# Mutational analysis of a minibinder against HPr

The target is the phosphocarrier protein HPr from Halanaerobium.

Target sequence: MRVLEIKLENKSGLHARPASQFVSECQSFEAKIEVEKEGQTVNGKSIMSLMTLGASYGDSIKVKAEGKDEEIAVKKLKNLIKTFK

Starting binder sequence: QSIMSALVDHVAELPESDADDARFARDLGNDMRRAGISIAGMKRQVRDFARRNPGADQDAVERLLRIVDRA

A model of the two together, with the target as the first chain:
């Protein structure tokens, strides 16, 4: 299992277009992807579940990947999150 | 906040673009299939929500219905 901890520095956090992009990217990996904020964990491959997390500008989140491509998953998801505006 | 309210708010915040609608439709469709929710069933829930909440963003509701049709 690999864990990425990152602060959301974009205006929308994980809402709207950033959320859609994040979910689409997560779905490209074999690894199980979970996102945690303040003790709440949701499926990173589910747009409906992700919306319940409420991850906003300034929040710290943990992205947890577990599977054969877990290393690539956290690397690519980190790069993606850094591109959010 | 109910899931229907969250869906409407999400759509209201999406850029007005076919590409963003298509991406959301794909991702929502994947969720619906995993949960066993049909397109007709989801549309019924969205319409029921709109009926119970006449103050809801009607443009977002209509856009969500179109997105569900593509899911």
């Amino acid at each position: 299992m690999r864990v990425l901890e990152i602060k959301l520095e974009n205006k929308s956090g994980l809402h709207a277009r950033p959320a859609s992009q994040f979910v689409s990217e997560c779905q490209s990996f074999e690894a199980k992807i979970e996102v945690e904020k303040e003790g709440q964990t949701v499926n990173g491959k589910s747009i409906m579940s992700l919306m319940t997390l409420g991850a906003s500008y300034g929040d710290s989140i943990k992205v947890k990947a577990e599977g054969k491509d877990e290393e690539i998953a956290v690397k690519k998801l980190k790069n993606l999150i850094k591109t959010f505006k | 906040q109910s899931i229907m309210s969250a869906l409407v708010d999400h759509v209201a915040e999406l850029p007005e673009s076919d590409a963003d609608d298509a991406r959301f439709a794909r991702d929502l469709g994947n969720d619906m299939r995993r949960a066993g929710i049909s397109i007709a069933g989801m549309k019924r829930q969205v319409r029921d929500f709109a009926r119970r909440n006449p103050g809801a963003d009607q443009d977002a509701v209509e856009r969500l219905l179109r997105i569900v049709d593509r899911a």

All structures and binding effects described here are computational predictions, and none has been measured experimentally.

## 1. E13A and D27T

Binder E13, in helix 1, only grazes target H15 and A16. Binder D27, in helix 2, lies against target V23 and I47 and hydrogen-bonds to target S24. Compared with the starting design, the double mutant is predicted to enhance affinity greatly.

T27 contacts the same three residues without the hydrogen bond, and A13 just reaches target A16. Elsewhere, binder A6 meets target M51, binder L14 meets target R17, and binder R23 approaches that like-charged arginine. Removing a carboxylate from beside two hydrophobic side chains plausibly helps, although neither mutation is tested alone. This mutant becomes the parent, the design on which further mutations are made.

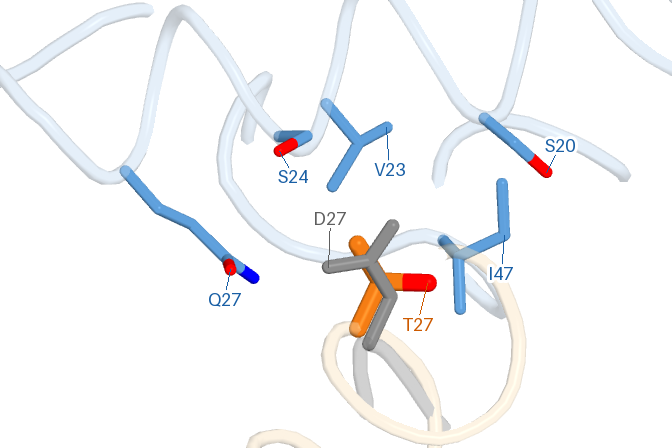
D27T with target S20, V23, S24, Q27 and I47, showing the old side chain in gray, the new one in orange and target residues in blue. In every panel, a dashed line is a polar contact in that particular model; the discussion ignores those that don't recur across predictions.

## 2. H10F

Binder H10, in helix 1, touches target A16 and M51 and hydrogen-bonds to target S20. H10F produces tighter predicted binding.

F10 gives up the hydrogen bond but adds target A19 and I47 to its neighbors, while binder A6 loses contact with target M51. The ring's partners are all nonpolar, so covering them is probably worth more than the polar interaction. The mutant becomes the new parent.

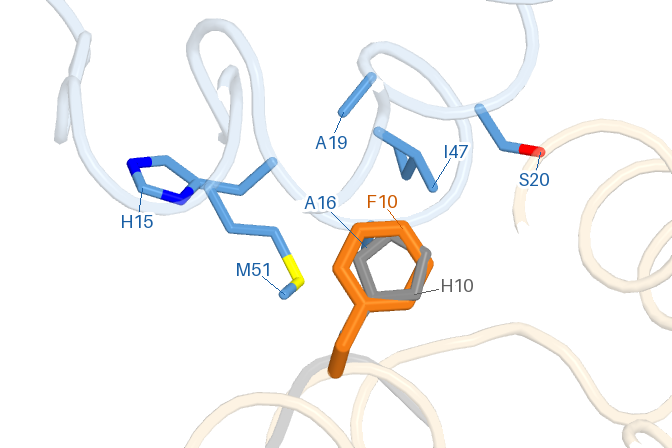
H10F with target H15, A16, A19, S20, I47 and M51.

## 3. T27L

In helix 2 of the parent, T27 rests against target V23, S24 and I47. Adding T27L is expected to make binding tighter.

L27 retains these contacts and extends to target S20. Binder R23 gains a hydrogen bond to that serine, and binder N30 loses its close packing with target Q27. The longer, fully aliphatic side chain likely covers target V23 and I47 better than threonine does. L27 is carried forward with F10 and A13.

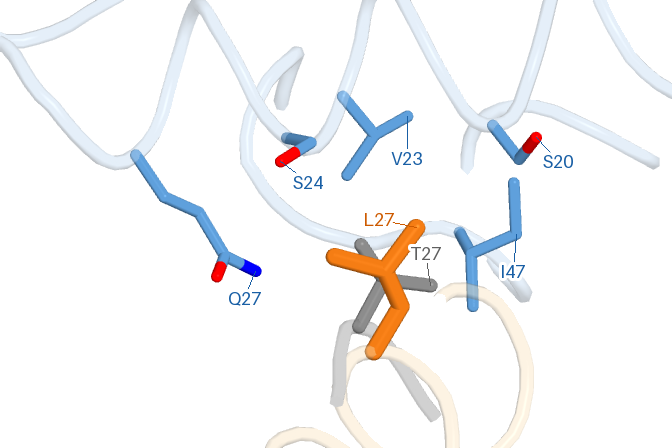
T27L with target S20, V23, S24, Q27 and I47.

## 4. F10K and L14V

Binder F10 covers target A16, A19, I47 and M51, and binder L14, in the loop after helix 1, touches target A16. The F10K/L14V mutant shows a large loss of predicted affinity.

K10 hydrogen-bonds to target S20 and the backbone of target A16, but no longer reaches target A19 or I47. V14 contacts target A16 and R17, while binder P15 separates from the latter. The new hydrogen bonds seem a poor exchange for nonpolar burial, though the loop mutation may share responsibility. The parent is retained.

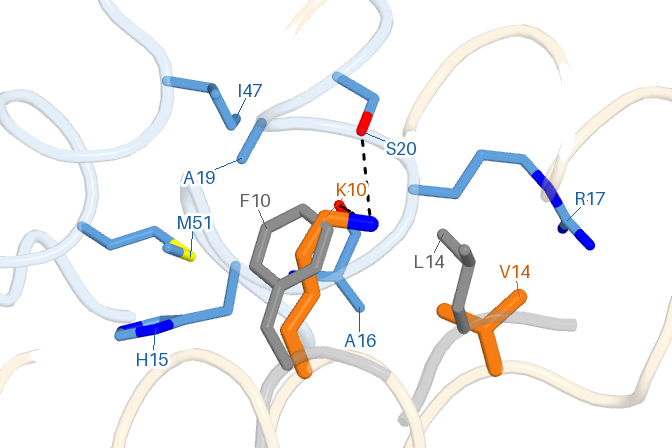
F10K and L14V with target H15, A16, R17, A19, S20, I47 and M51.

## 5. D20W and D31H

Both aspartates belong to binder helix 2. D20 forms a salt bridge with target R17, while D31 sits against target S46 and M48 and hydrogen-bonds to S46 and the backbone of target I47 and M48. Relative to the parent, the pair of mutations is predicted to reduce affinity sharply.

The mutant cannot be placed reliably on the target, so its contacts are unknown. Losing two charged anchors and adding bulk could each contribute. Neither mutation is kept.

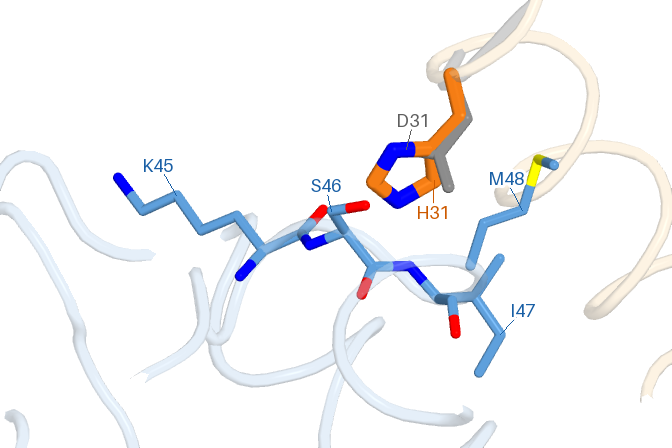
D31H, superimposed on the parent's pose, with target K45, S46, I47 and M48.

## 6. I39V and Q58R

Binder I39, in helix 3, and Q58, in helix 4, have no consistent contact with the target. Together, I39V and Q58R produce essentially unaltered predicted binding.

Neither replacement engages the target, which probably explains why a smaller hydrophobic side chain and an extra positive charge are tolerated. The parent is unchanged.

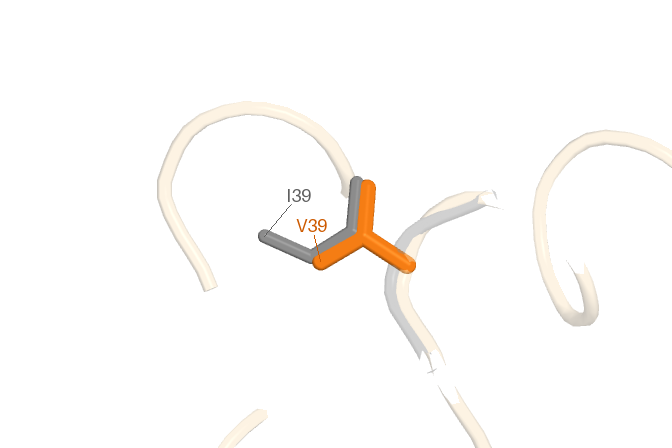
I39V, with no target residue near enough to be drawn.

## 7. S17P

Binder S17 lies in the loop between helices 1 and 2 and makes no persistent target contact. Introducing S17P is expected to weaken binding.

P17 also stays off the target. Binder D20 gains packing against target R17, and binder R23 loses its hydrogen bond to target S20, but these shifts do not clearly explain the result. Proline may restrict the loop unfavorably. The mutation is discarded.

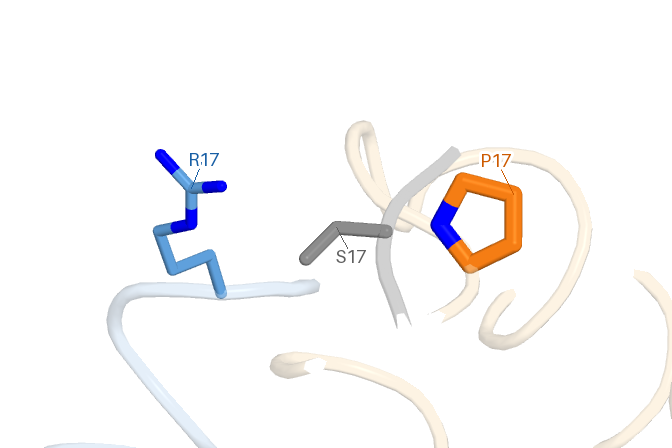
S17P with target R17.

## 8. F10N and P15R

Binder F10 occupies the patch formed by target A16, A19, I47 and M51, and binder P15, in the loop, leans on target R17. The F10N/P15R mutant shows a loss of predicted affinity.

N10 still touches target A16 and M51 and hydrogen-bonds to the A16 backbone, but loses target A19 and I47. R15 finds no lasting partner. Reduced nonpolar coverage and a positive charge introduced near target R17 are both plausible causes. The parent is retained.

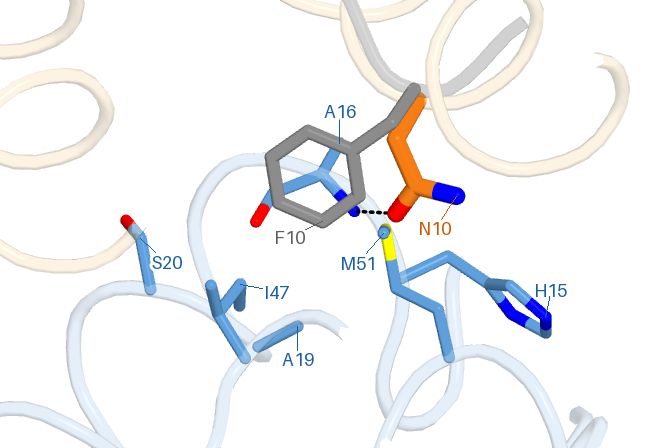
F10N with target H15, A16, A19, S20, I47 and M51.

## 9. D31S

Binder D31 hydrogen-bonds to target S46 and to the backbone of target I47 and M48, at the start of a target helix. Compared with the parent, D31S is predicted to reduce affinity.

S31 keeps only a contact with target M48, and binder R23 loses its hydrogen bond to target S20. A carboxylate suits the free backbone NH groups at a helix N-terminus, whereas neutral serine is probably too short to substitute. D31 is kept.

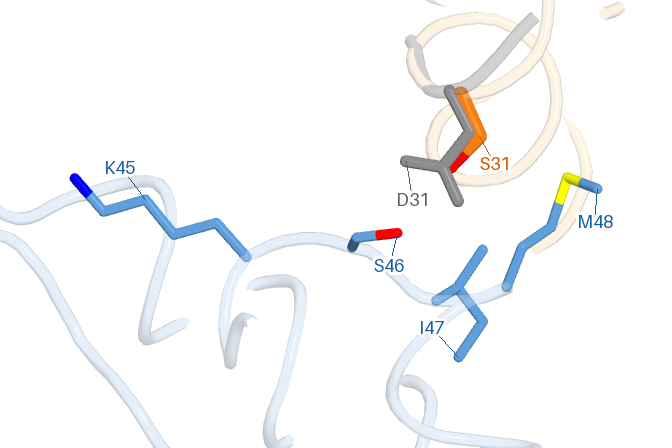
D31S with target K45, S46, I47 and M48.

## 10. L7Y and F10M

In binder helix 1, L7 touches target M51, and F10 touches target A16, A19, I47 and M51. Combining L7Y with F10M produces much weaker predicted binding.

Y7 contacts target M48 as well as M51, while binder I3 loses its contact with M48. M10 falls short of target A19. Tyrosine may crowd the target methionines, or flexible M10 may fill the patch less well than a ring, and this mutant cannot distinguish the two. Both mutations are dropped.

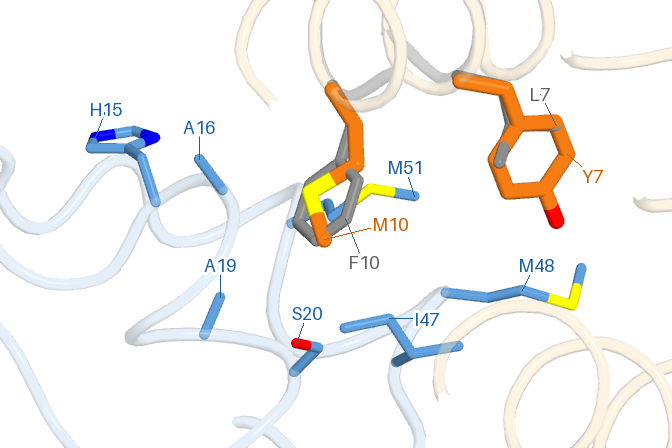
F10M and L7Y with target H15, A16, A19, S20, I47, M48 and M51.

## 11. S5E

Binder S5, in helix 1, has no regular partner on the target. Adding S5E is expected to make little difference to binding.

E5 likewise remains outside the interface, where its charge is presumably accommodated by solvent. The mutation is not carried forward.

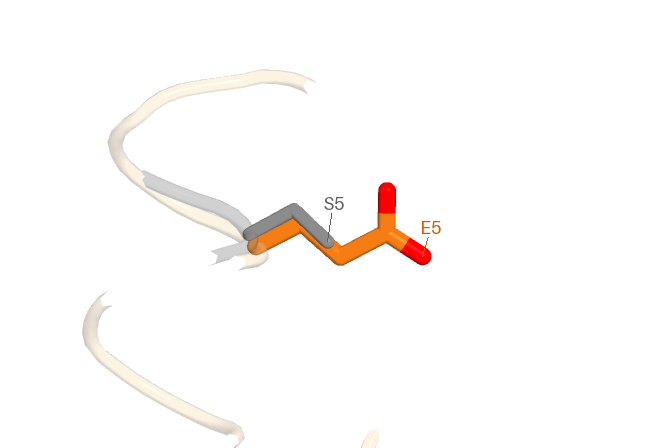
S5E, with no target residue close enough to show.

## 12. R34A

Binder R34, in helix 2, makes only marginal contact with target S46. The R34A mutant is about level with the parent in predicted affinity.

A34 has no stable target contact, suggesting that the long, charged side chain contributes little at this edge of the interface. The parent stays as it is.

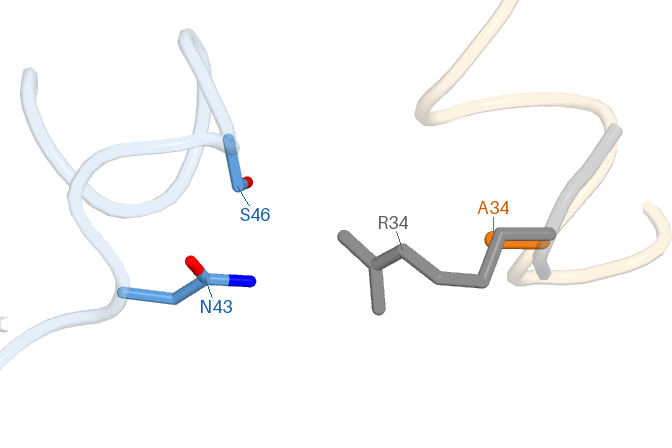
R34A with target N43 and S46.

## 13. I3A

Binder I3, early in helix 1, lies against target M48. Compared with the parent, I3A is predicted to roughly preserve affinity.

A3 only brushes target M48, and the hydrogen bond between binder R23 and target S20 disappears. Both interactions appear dispensable, the first perhaps because binder L28 and D31 also contact that methionine. I3A is not adopted.

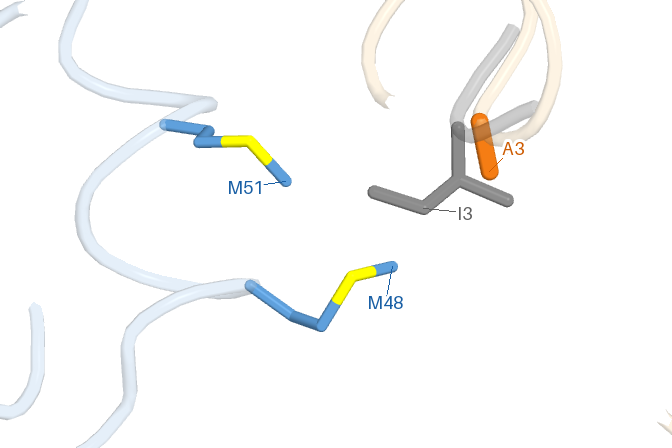
I3A with target M48 and M51.

## 14. L14F and L27F

Binder L14 touches target A16 from the loop, and binder L27 spans target S20, V23, S24 and I47 from helix 2. Replacing both with phenylalanine produces far weaker predicted binding.

Both rings keep the leucines' contacts, and F27 adds target Q27. However, binder F10 loses target A19 and I47, and binder P15 loses target R17. Extra bulk at one or both positions probably keeps other residues from seating properly. The parent is retained.

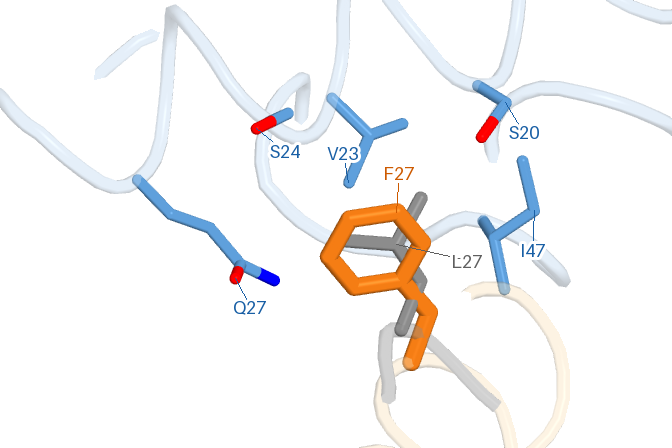
L27F with target S20, V23, S24, Q27 and I47.

## 15. R34H

Binder R34 skims target S46 from helix 2. Introducing R34H is expected to leave binding about the same.

H34 makes no sustained contact with the target. Together with the alanine result, this suggests that the position matters little to the interface. The parent keeps R34.

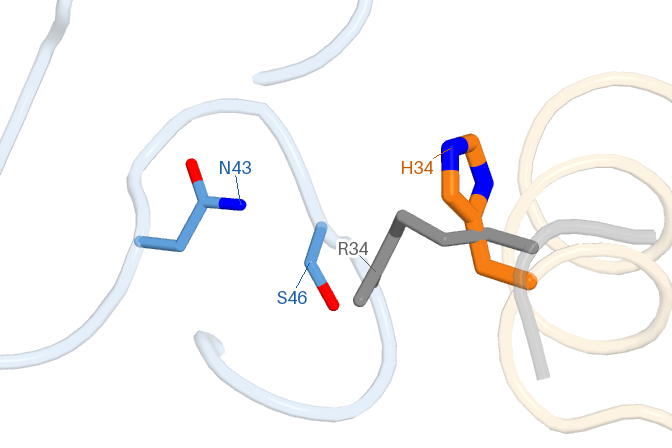
R34H with target N43 and S46.

## 16. L7W and D31W

Binder L7 contacts target M51, and binder D31 hydrogen-bonds to target S46 and the backbone of target I47 and M48. The L7W/D31W mutant shows a large loss of predicted affinity.

No dependable bound arrangement emerges from which to read contacts. Tryptophan cannot accept hydrogen bonds as aspartate does, and either indole may be too large for its site, but the effects are not separated. Neither mutation is kept.

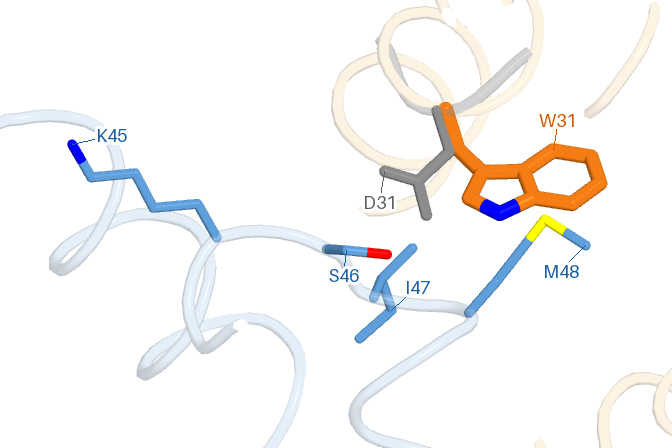
D31W, overlaid on the parent's pose, with target K45, S46, I47 and M48.

## 17. I3V and F24R

Binder I3, in helix 1, touches target M48, and binder F24, in helix 2, rests on target I47. Relative to the parent, I3V with F24R is predicted to reduce affinity greatly.

The modelled complex is too uncertain to assign contacts. Because binder position 3 tolerates alanine, F24R is the likelier cause, although it is not tested alone. It would put a charge beside target I47 and might also disturb the binder's own core. The parent is retained.

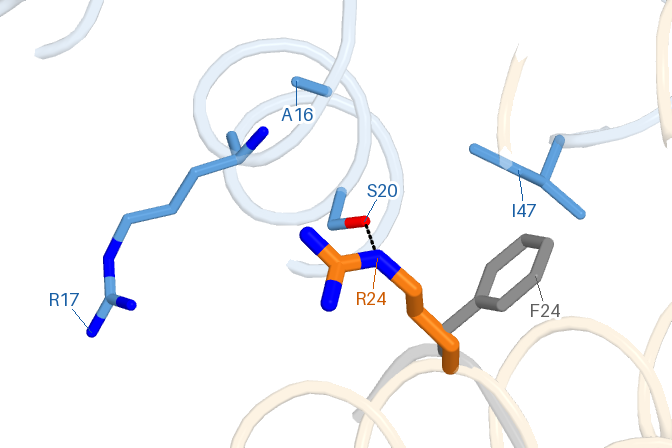
F24R with target A16, R17, S20 and I47.

## 18. R23L

Binder R23, in helix 2, contacts target S20, Q21 and S24, hydrogen-bonds to S20 and lies near the positive charge of target R17. R23L produces little change in predicted binding.

L23 touches only target S20. Relief of charge repulsion may offset the lost contacts, or those contacts may simply be worth little. The mutation is not carried forward.

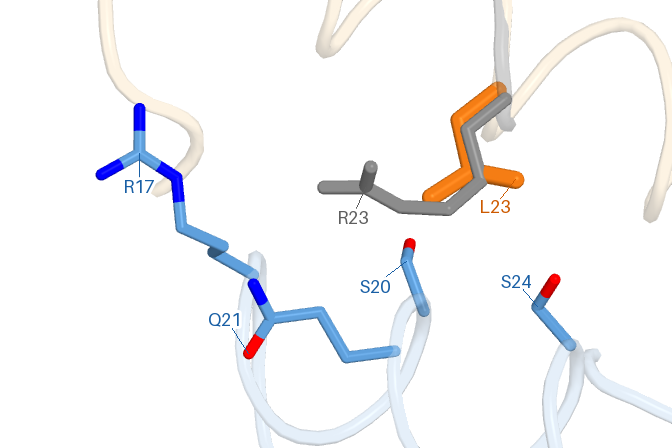
R23L with target R17, S20, Q21 and S24.

## 19. L14F

Binder L14, the loop residue against target A16, is here mutated alone. Adding L14F is expected to make binding much weaker.

F14 still touches target A16, but binder F10, P15 and R23 lose contact with target A19, R17 and Q21, respectively. The larger ring likely wedges the neighboring surfaces apart. L14F could therefore account for the loss in mutant 14, leaving the effect of L27F unresolved. The parent is retained.

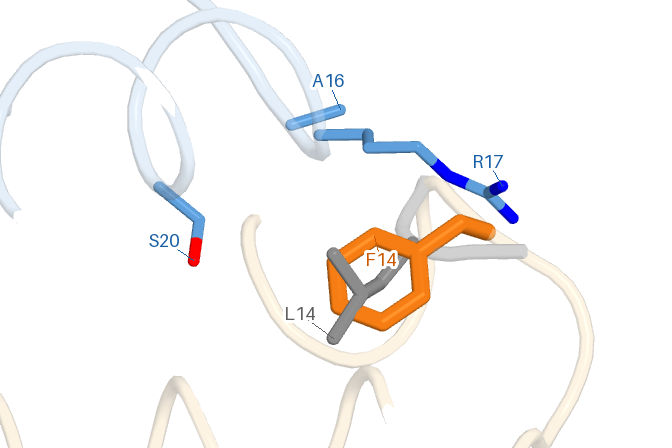
L14F with target A16, R17 and S20.

## Final design and target preferences

The best design is mutant 3, which differs from the start by H10F, E13A and D27L. It is predicted to bind far more tightly than the starting design, and its interface is modelled with confidence.

Final binder sequence: QSIMSALVDFVAALPESDADDARFARLLGNDMRRAGISIAGMKRQVRDFARRNPGADQDAVERLLRIVDRA

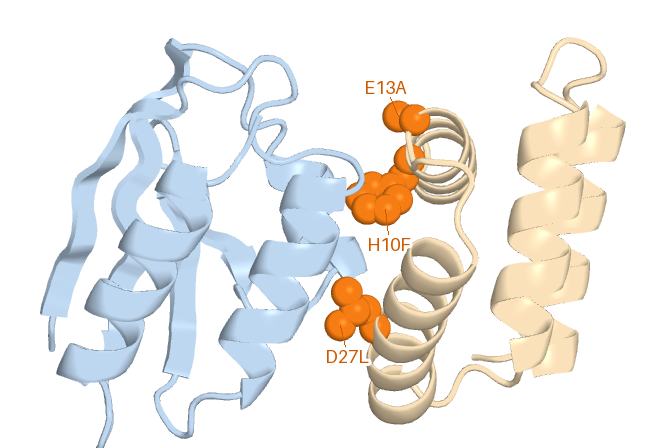
The final complex, with the target in pale blue, the binder in pale orange and side chains that differ from the start as orange spheres.

The predictions favor well-fitted nonpolar side chains over the surface formed by target A16, A19, V23, I47, M48 and M51. The clearest evidence is for phenylalanine at binder position 10 and leucine at 27. Binder L7, F24 and L28 complete this face, although the first two are varied only in double mutants and the last is untested.

Among polar residues, the predictions favor aspartate at binder position 31, where it accepts hydrogen bonds from target S46 and the adjoining helix backbone. The salt bridge from binder D20 to target R17 is reasonable to keep, as is binder P15 beside it, though neither contribution is isolated. Binder positions 3, 5, 23, 34, 39 and 58 accept the substitutions described in mutants 6, 11, 12, 13, 15 and 18 without predicted benefit.

In the binder loop, the predictions favor leucine over the bulkier phenylalanine at 14 and serine over proline at 17. With less certainty, the double mutants also argue against polar or charged residues at binder positions 10 and 24 and against large rings at 7 and 31. Overall, the predictions favor keeping the aspartate anchor and covering the nonpolar patch without crowding it or trading that coverage for extra hydrogen bonds.